The target, an HTH LuxR-type domain-containing protein from Roseobacteraceae, has the sequence: METISLNTFTPSHSNFVPVMAPGITPPDDLKPSLTRRETEVLTWVACGKSNGCIADILGISYHTVDTHIRRIMLKFDVVSRTTAAVKAAQLGMLPAV

The starting binder, a nanobody numbered sequentially along its chain, has the sequence: QVQLQESGGGLVQPGGSLRLSCAASGSDFIIGIMGWYRQAPGKQRELVAAITRRGNAGYADSVKGRFTISRDNAKNTVYLQMNSLKPEDTAVYYCTALTSEDLRWYWGQGTQVTVSS

Predicted structure:
């Protein structure tokens, strides 16, 4: 059984948005709501852990980690778990590990 | 249940172009991510490109700058414009789709792309 993962994609620059003028911050309507478990999974993604390692760390199945990753990618509107982790970190959504 | 039908494969010379299409049909599922994988003889299946409903795309390093993915949400169709094709791009190309409701990956049957003199 092959693992099909989007984590080998190199994110394009299409997600970069220039900062607006000083003193004006646009509303962050792209800040998704993550469950506690989704936050835990994504935090370990940000640390560079594979889905298998995350499964071992959290004591859950690889399938469960993969399902969380799919939901996270849909919530962030991205095609890779790495891009989701970068966005979440930029938005201050990930605790320090 | 979602069915994916690829088209647009064929034989092309090095440096040529092809445009792959994949139409999704079936139940009332919202398709969040559509994409393309490929598998060359004797190699593992590799991800080529994927795109979200809002148009955020990603590419494998080996195809960046040569391939462009796009989608038409009204037709539930994803496209892969393949330019500057190389013999190394020879593979069966598979369409994939991730549905938002059941979080399942669906797969097409594949279309052959052959880049050869």

The site combines a hydrophobic patch (the target's Met73, Leu74, Val78 and Val79) with charged residues (Arg70, Arg71 and Asp77). The binder's Ile33 in CDR1 and Ala50 in CDR2 rest on the patch. Its Thr52, Arg54 and Asn56 in CDR2 surround Asp77, while Leu98, Leu103 and Trp105 in CDR3 lie against Arg70. All structures and binding outcomes here are computed; none is measured. Each design is made from the best so far, the incumbent, and compared with it.

Owing to serine in place of Thr52 and glutamine in place of Glu101, the complex is predicted to strengthen. Ser52 keeps threonine's contacts with the target's Asp77 and Val78 and adds a hydrogen bond to the Asp77 backbone. The binder shifts, and the backbones of its Arg53 and Arg54 also bond to Asp77. Losing a methyl group may let the loop settle closer, although a role for position 101, which makes no steady contact, cannot be excluded. Both substitutions enter the incumbent.

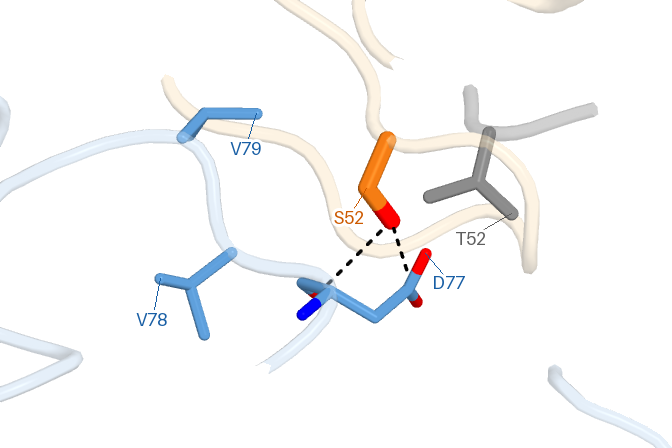
Serine (orange) in place of Thr52 (gray), beside the target's Asp77, Val78 and Val79 (blue). The close-ups each come from a single predicted structure, whose polar contacts are dashed; a bond that most other predictions lack is treated as absent in the text.

When tyrosine in place of Ile51 and methionine in place of Leu98 are introduced, predicted binding is greatly weakened. Position 51 still only grazes the target's Val79, and Met98 meets Arg70 and Leu74 as leucine does. The pose moves, however, and the binder's Trp105 loses its packing against Arg70. Either substitution could be responsible, and neither is kept.

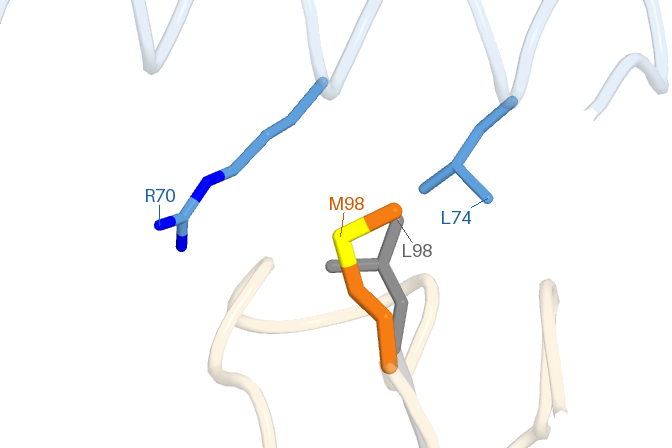
Methionine in place of Leu98, with the target's Arg70 and Leu74.

According to the prediction, valine in place of Ala50 with serine in place of Arg104 makes the binder much worse at holding the target. Val50 stays on the target's Val79 and also reaches Phe16 in an altered pose, while position 104 remains marginal to Arg70. The branched valine may crowd a close fit, but its effect is not isolated.

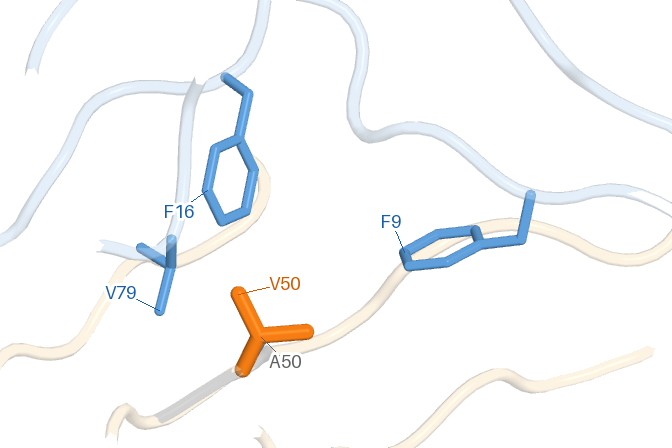
Valine in place of Ala50, with the target's Phe9, Phe16 and Val79, the old binder overlaid on the new pose.

Modeling suggests that, with arginine in place of Ser52 and tryptophan in place of Tyr59, the binder loses much of its affinity. No reliable pose emerges. Arginine might seem a natural partner for the target's Asp77, but it is probably too long for the space serine occupies. The change at Tyr59, which only brushes the target's Phe9, may also contribute.

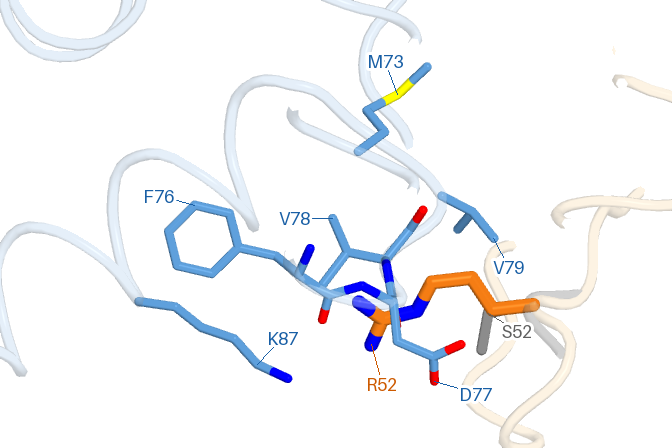
Arginine in place of Ser52, overlaid on the earlier pose near the target's Asp77, Val78 and Val79.

With aspartate in place of Ser52 and threonine in place of Gly55, predicted affinity falls sharply. The model cannot place the binder with confidence. Aspartate would bring a negative charge up to the target's Asp77. Gly55 has no steady contact, but threonine there could restrict the shape of the loop.

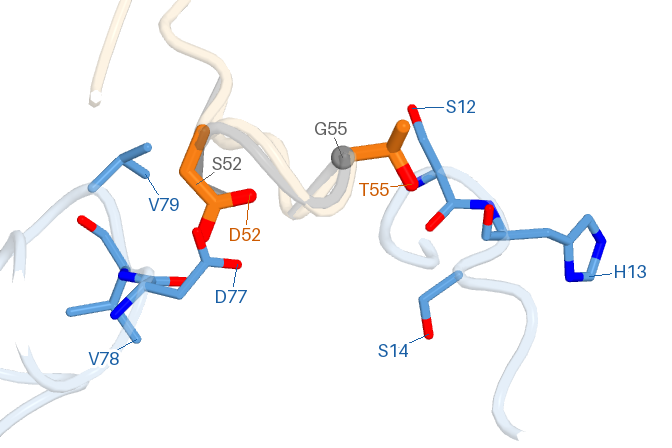
Aspartate in place of Ser52 and threonine in place of Gly55, overlaid on the earlier pose near the target's Ser12 to Ser14 and Asp77 to Val79.

Alanine in place of Gly58 and leucine in place of Ser100, when placed in the incumbent, shift computed binding very unfavorably. Leu100 packs against the target's Leu74, which serine scarcely reaches, and position 58 loses a faint contact with Phe9 as the binder moves. These small changes do not explain so large a loss.

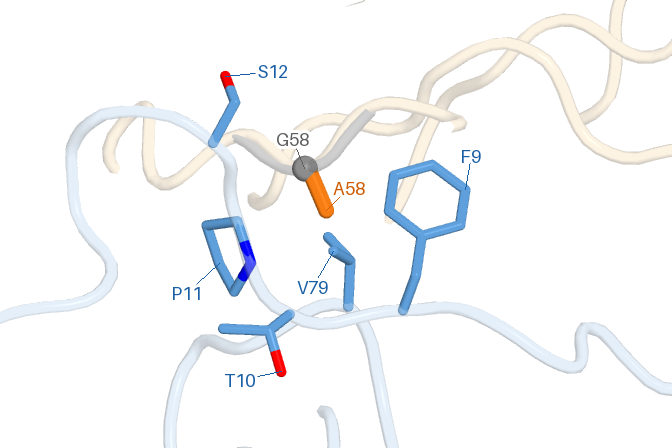
Alanine in place of Gly58, with the target's Phe9 to Ser12 and Val79, the old binder overlaid on the new pose.

Owing to aspartate in place of Ser100, the modeled complex weakens severely. No dependable pose is found. A short side chain would hold its charge near the target's hydrophobic Leu74, plausibly without reaching a hydrogen-bonding partner to compensate for the loss of water.

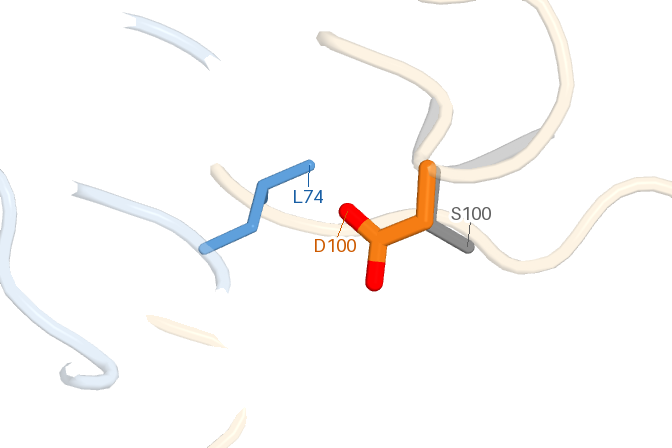
Aspartate in place of Ser100, overlaid on the earlier pose beside the target's Leu74.

When aspartate in place of Ser52 is introduced alone, predicted binding is greatly weakened. Again the pose is unresolved, so this substitution is damaging even with Gly55 intact. The likely cause is that a hydroxyl able to donate a hydrogen bond to the target's Asp77 gives way to a carboxylate that repels it.

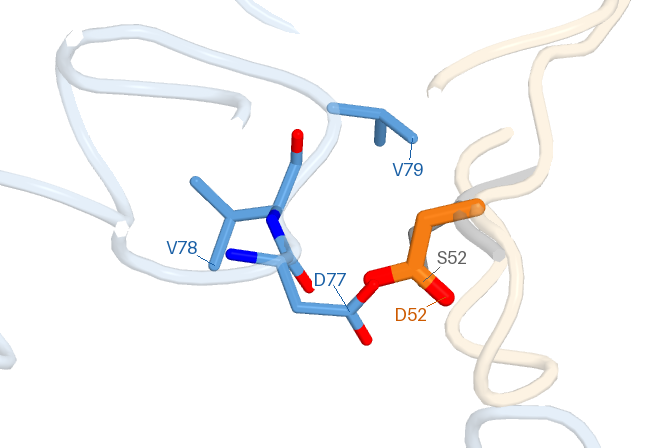
Aspartate in place of Ser52, overlaid on the earlier pose beside the target's Asp77, Val78 and Val79.

According to the prediction, valine in place of Ala50 together with leucine in place of Ser100 leaves the binder far less able to hold the target. They lie against the target's Val79 and Leu74 respectively, but the pose changes and the binder's Leu103 no longer packs against Arg70. Added hydrophobic bulk may displace CDR3. Each substitution has now appeared in two unfavorable pairs, though never alone.

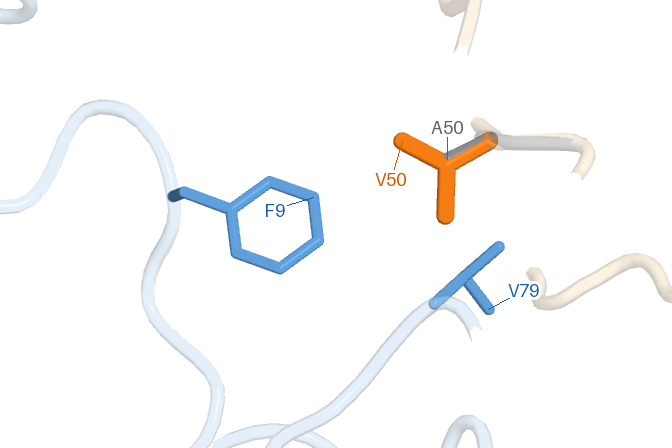
Valine in place of Ala50, with the target's Phe9 and Val79, the old binder overlaid on the new pose.

Modeling suggests that, with leucine in place of Ala57 and threonine in place of Tyr59, the binder retains about the same affinity. In a shifted pose, Leu57 skims the target's Pro11, Ser12, Asn15 and Val79, and Thr59 skims Phe9 and Thr10. Contacts here are faint before and after, which suggests a tolerant edge of the interface. The incumbent is unchanged.

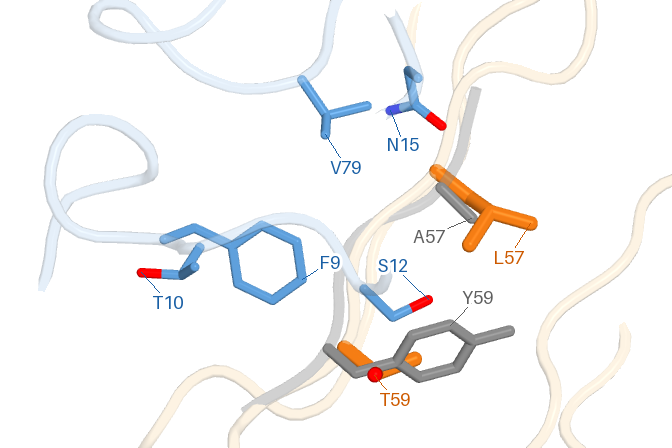
Leucine in place of Ala57 and threonine in place of Tyr59, with the target's Phe9, Thr10, Ser12, Asn15 and Val79, the old binder overlaid on the new pose.

With leucine in place of Ile31 and aspartate in place of Gly58, predicted affinity rises. Position 31 has no steady contact in either form, and Asp58 only grazes the target's Val79, losing glycine's slight touch on Phe9. The pose shifts, but the contacts do not account for the gain. Both substitutions are carried forward.

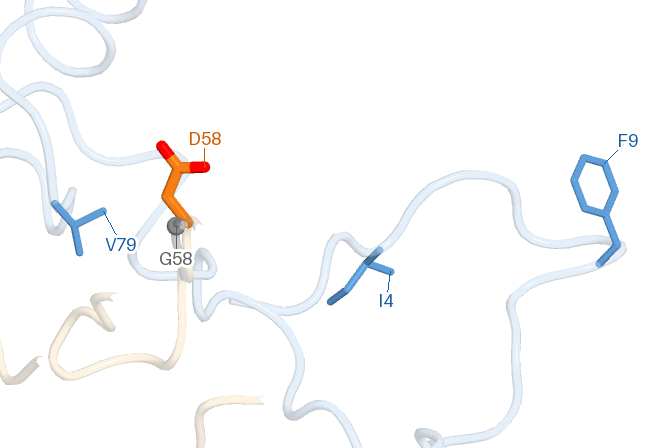
Aspartate in place of Gly58, with the target's Ile4, Phe9 and Val79.

Leucine in place of Gly32 and histidine in place of Ile33, when placed in the new incumbent, move predicted binding strongly in the unfavorable direction. Ile33 spans the target's Met73, Leu74 and Val79, whereas histidine packs only against Leu74 and bonds to the Val78 backbone. As the binder moves, its Arg53 gains a bond to the Leu74 backbone, its Ser52 leaves Val78, and position 32 loses a light contact with Leu74. The new hydrogen bonds apparently cannot repay the lost packing, though Leu32 may share responsibility.

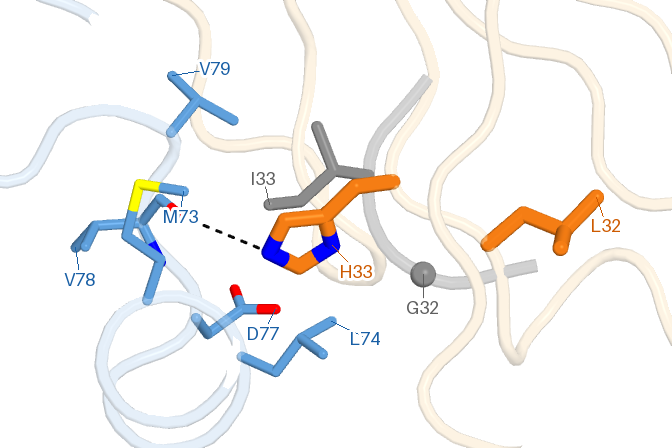
Leucine in place of Gly32 and histidine in place of Ile33, with the target's Met73, Leu74 and Asp77 to Val79, the old binder overlaid on the new pose.

Owing to tyrosine in place of Arg53 and arginine in place of Leu98, the complex is expected to weaken markedly. No credible pose results. Arg98 would replace a hydrophobic contact with a positive charge beside the target's Arg70 and Leu74. Arg53 bonds to Asp77 through its backbone, which tyrosine could in principle preserve, so position 98 is the likelier, but unproven, cause.

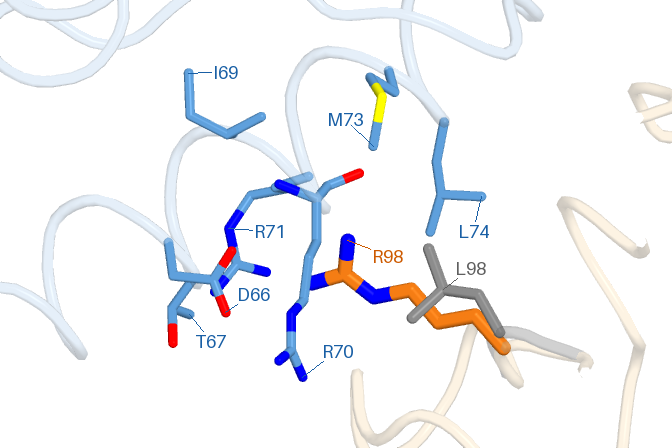
Arginine in place of Leu98, overlaid on the earlier pose near the target's Arg70, Arg71, Met73 and Leu74.

When lysine in place of Ile33 and asparagine in place of Arg54 enter the incumbent, modeled binding is much weakened. The binder's position becomes uncertain. Lysine would put a charge on the hydrophobic patch, while asparagine would remove a long, positive side chain from beside the target's Asp77. Either could be costly.

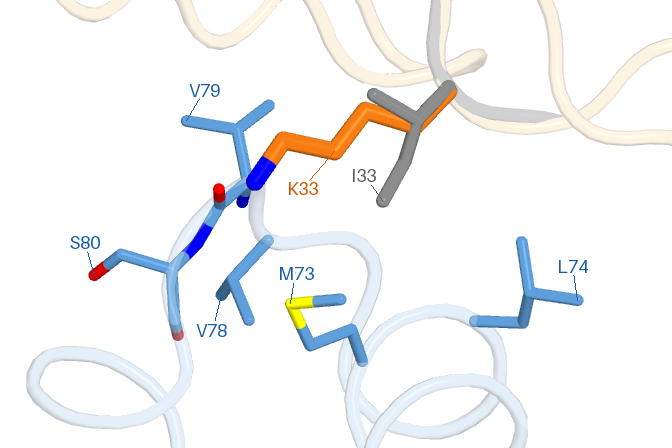
Lysine in place of Ile33, overlaid on the earlier pose near the target's Met73, Leu74, Val78 and Val79.

According to the prediction, threonine in place of Ile33 makes the binder far worse at holding the target. In the altered pose it loses the target's Met73 and makes only glancing contact with Leu74, Val78 and Val79. Threonine is branched like isoleucine but smaller and polar, so this isolated change suggests that the patch needs full hydrophobic coverage, consistent with the histidine and lysine designs.

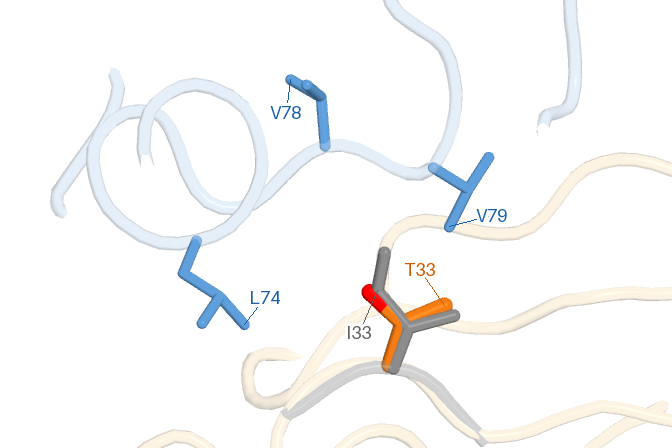
Threonine in place of Ile33, with the target's Leu74, Val78 and Val79, the old binder overlaid on the new pose.

Modeling suggests that, with threonine restored in place of Ser52, the binder loses affinity. Threonine still bonds to the side chain of the target's Asp77, but its bond to that residue's backbone disappears, as do the backbone bonds from the binder's Arg53 and Arg54. This reversal isolates the benefit of serine and supports the idea that the extra methyl group holds the loop away.

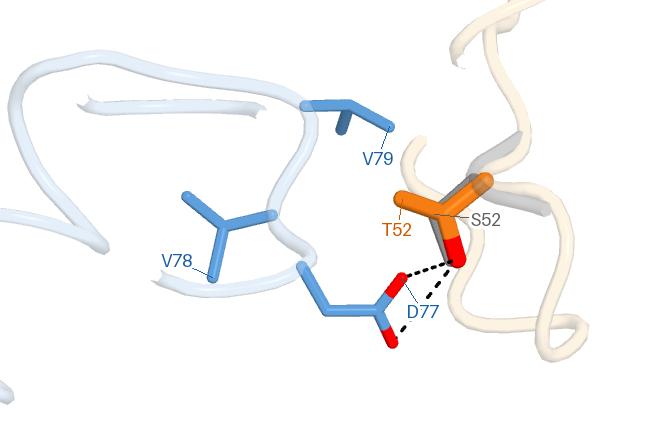
Threonine in place of Ser52, with the target's Asp77, Val78 and Val79, the old binder overlaid on the new pose.

With threonine in place of Ser52 and glycine in place of Asp58, computed affinity falls. The same hydrogen bonds to the target's Asp77 are lost, and position 58 remains at the fringe of Val79. Threonine alone gives a similar result, so little can be concluded about Asp58.

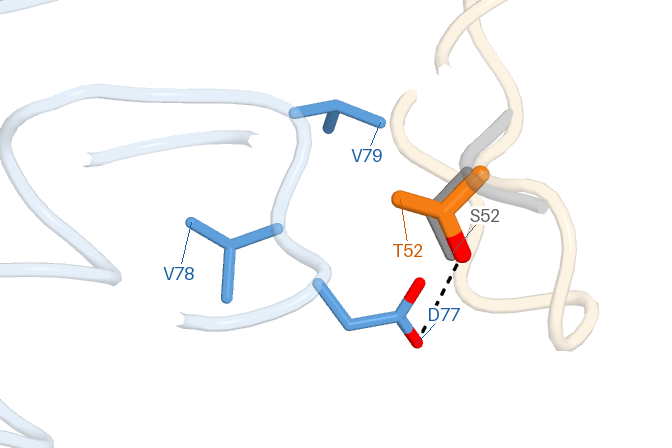
Threonine in place of Ser52 in the design carrying Gly58, with the target's Asp77, Val78 and Val79, the old binder overlaid on the new pose.

Glutamate in place of Ser100, when placed in the incumbent, favorably shifts predicted binding. Where serine hardly meets the target's Leu74, glutamate packs against Leu74, Ile24 and Thr25, and hydrogen-bonds to the backbone of Ile24 and Thr25 and to the Thr25 side chain. The pose adjusts, and the binder's Arg54 gains bonds to the backbone of the target's Pro26 and Asp28. One extra methylene probably lets glutamate reach partners that aspartate cannot, although aspartate was tried in an earlier incumbent. The substitution is kept.

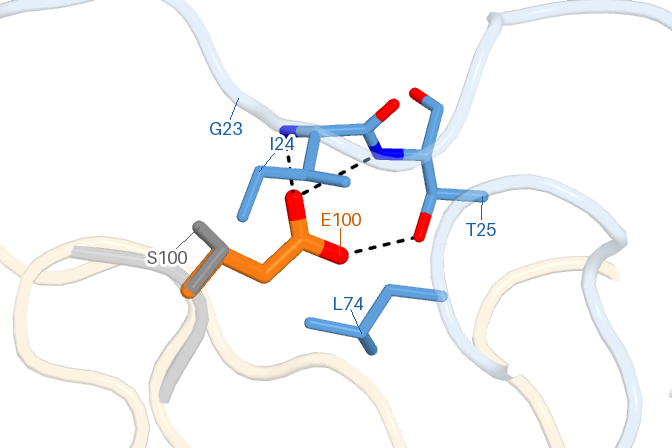
Glutamate in place of Ser100, with the target's Gly23, Ile24, Thr25 and Leu74.

This design is the best overall, carrying Leu31, Ser52, Asp58, Glu100 and Gln101. It is predicted to bind far better than the starting nanobody, with a confidently modeled interface, and has the sequence: QVQLQESGGGLVQPGGSLRLSCAASGSDFILGIMGWYRQAPGKQRELVAAISRRGNADYADSVKGRFTISRDNAKNTVYLQMNSLKPEDTAVYYCTALTEQDLRWYWGQGTQVTVSS

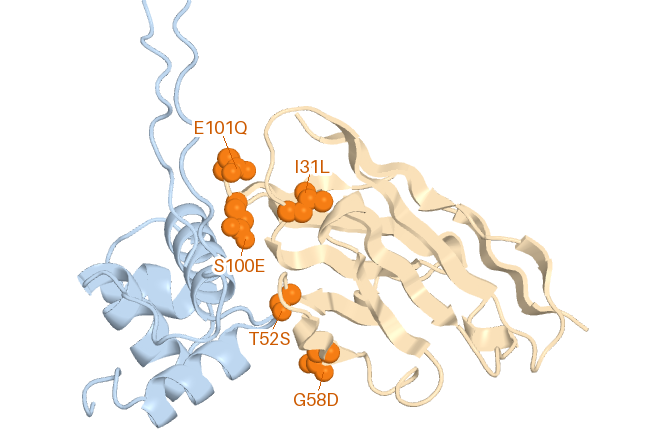
The final complex, with the target in pale blue, the binder in pale orange and the side chains that differ from the start as orange spheres.

The predictions favor a binder that covers the target's Met73, Leu74 and Val79 with a substantial hydrophobic side chain at position 33, as isoleucine does. They favor a small hydroxyl at position 52, where serine appears to let the CDR2 backbone join Asn56 in bonding to the target's Asp77. At position 100 they favor glutamate, long enough to pass Leu74 and bond to the target's loop at Ile24 and Thr25. The best model also retains the binder's Arg54, in salt bridges with the target's Asp29 and Asp77, along with Ala50 against Val79 and Leu98, Leu103 and Trp105 around Arg70 and Arg71, though none of these was varied alone.

The predictions disfavor polar residues at position 33, branching or negative charge at 52, and aspartate at 100. On the weaker evidence of paired substitutions, they also discourage added bulk at 50 or 52, leucine at 100 and replacement of Leu98. An additional contact is no assurance of better predicted binding, particularly when it comes at the expense of the existing packing.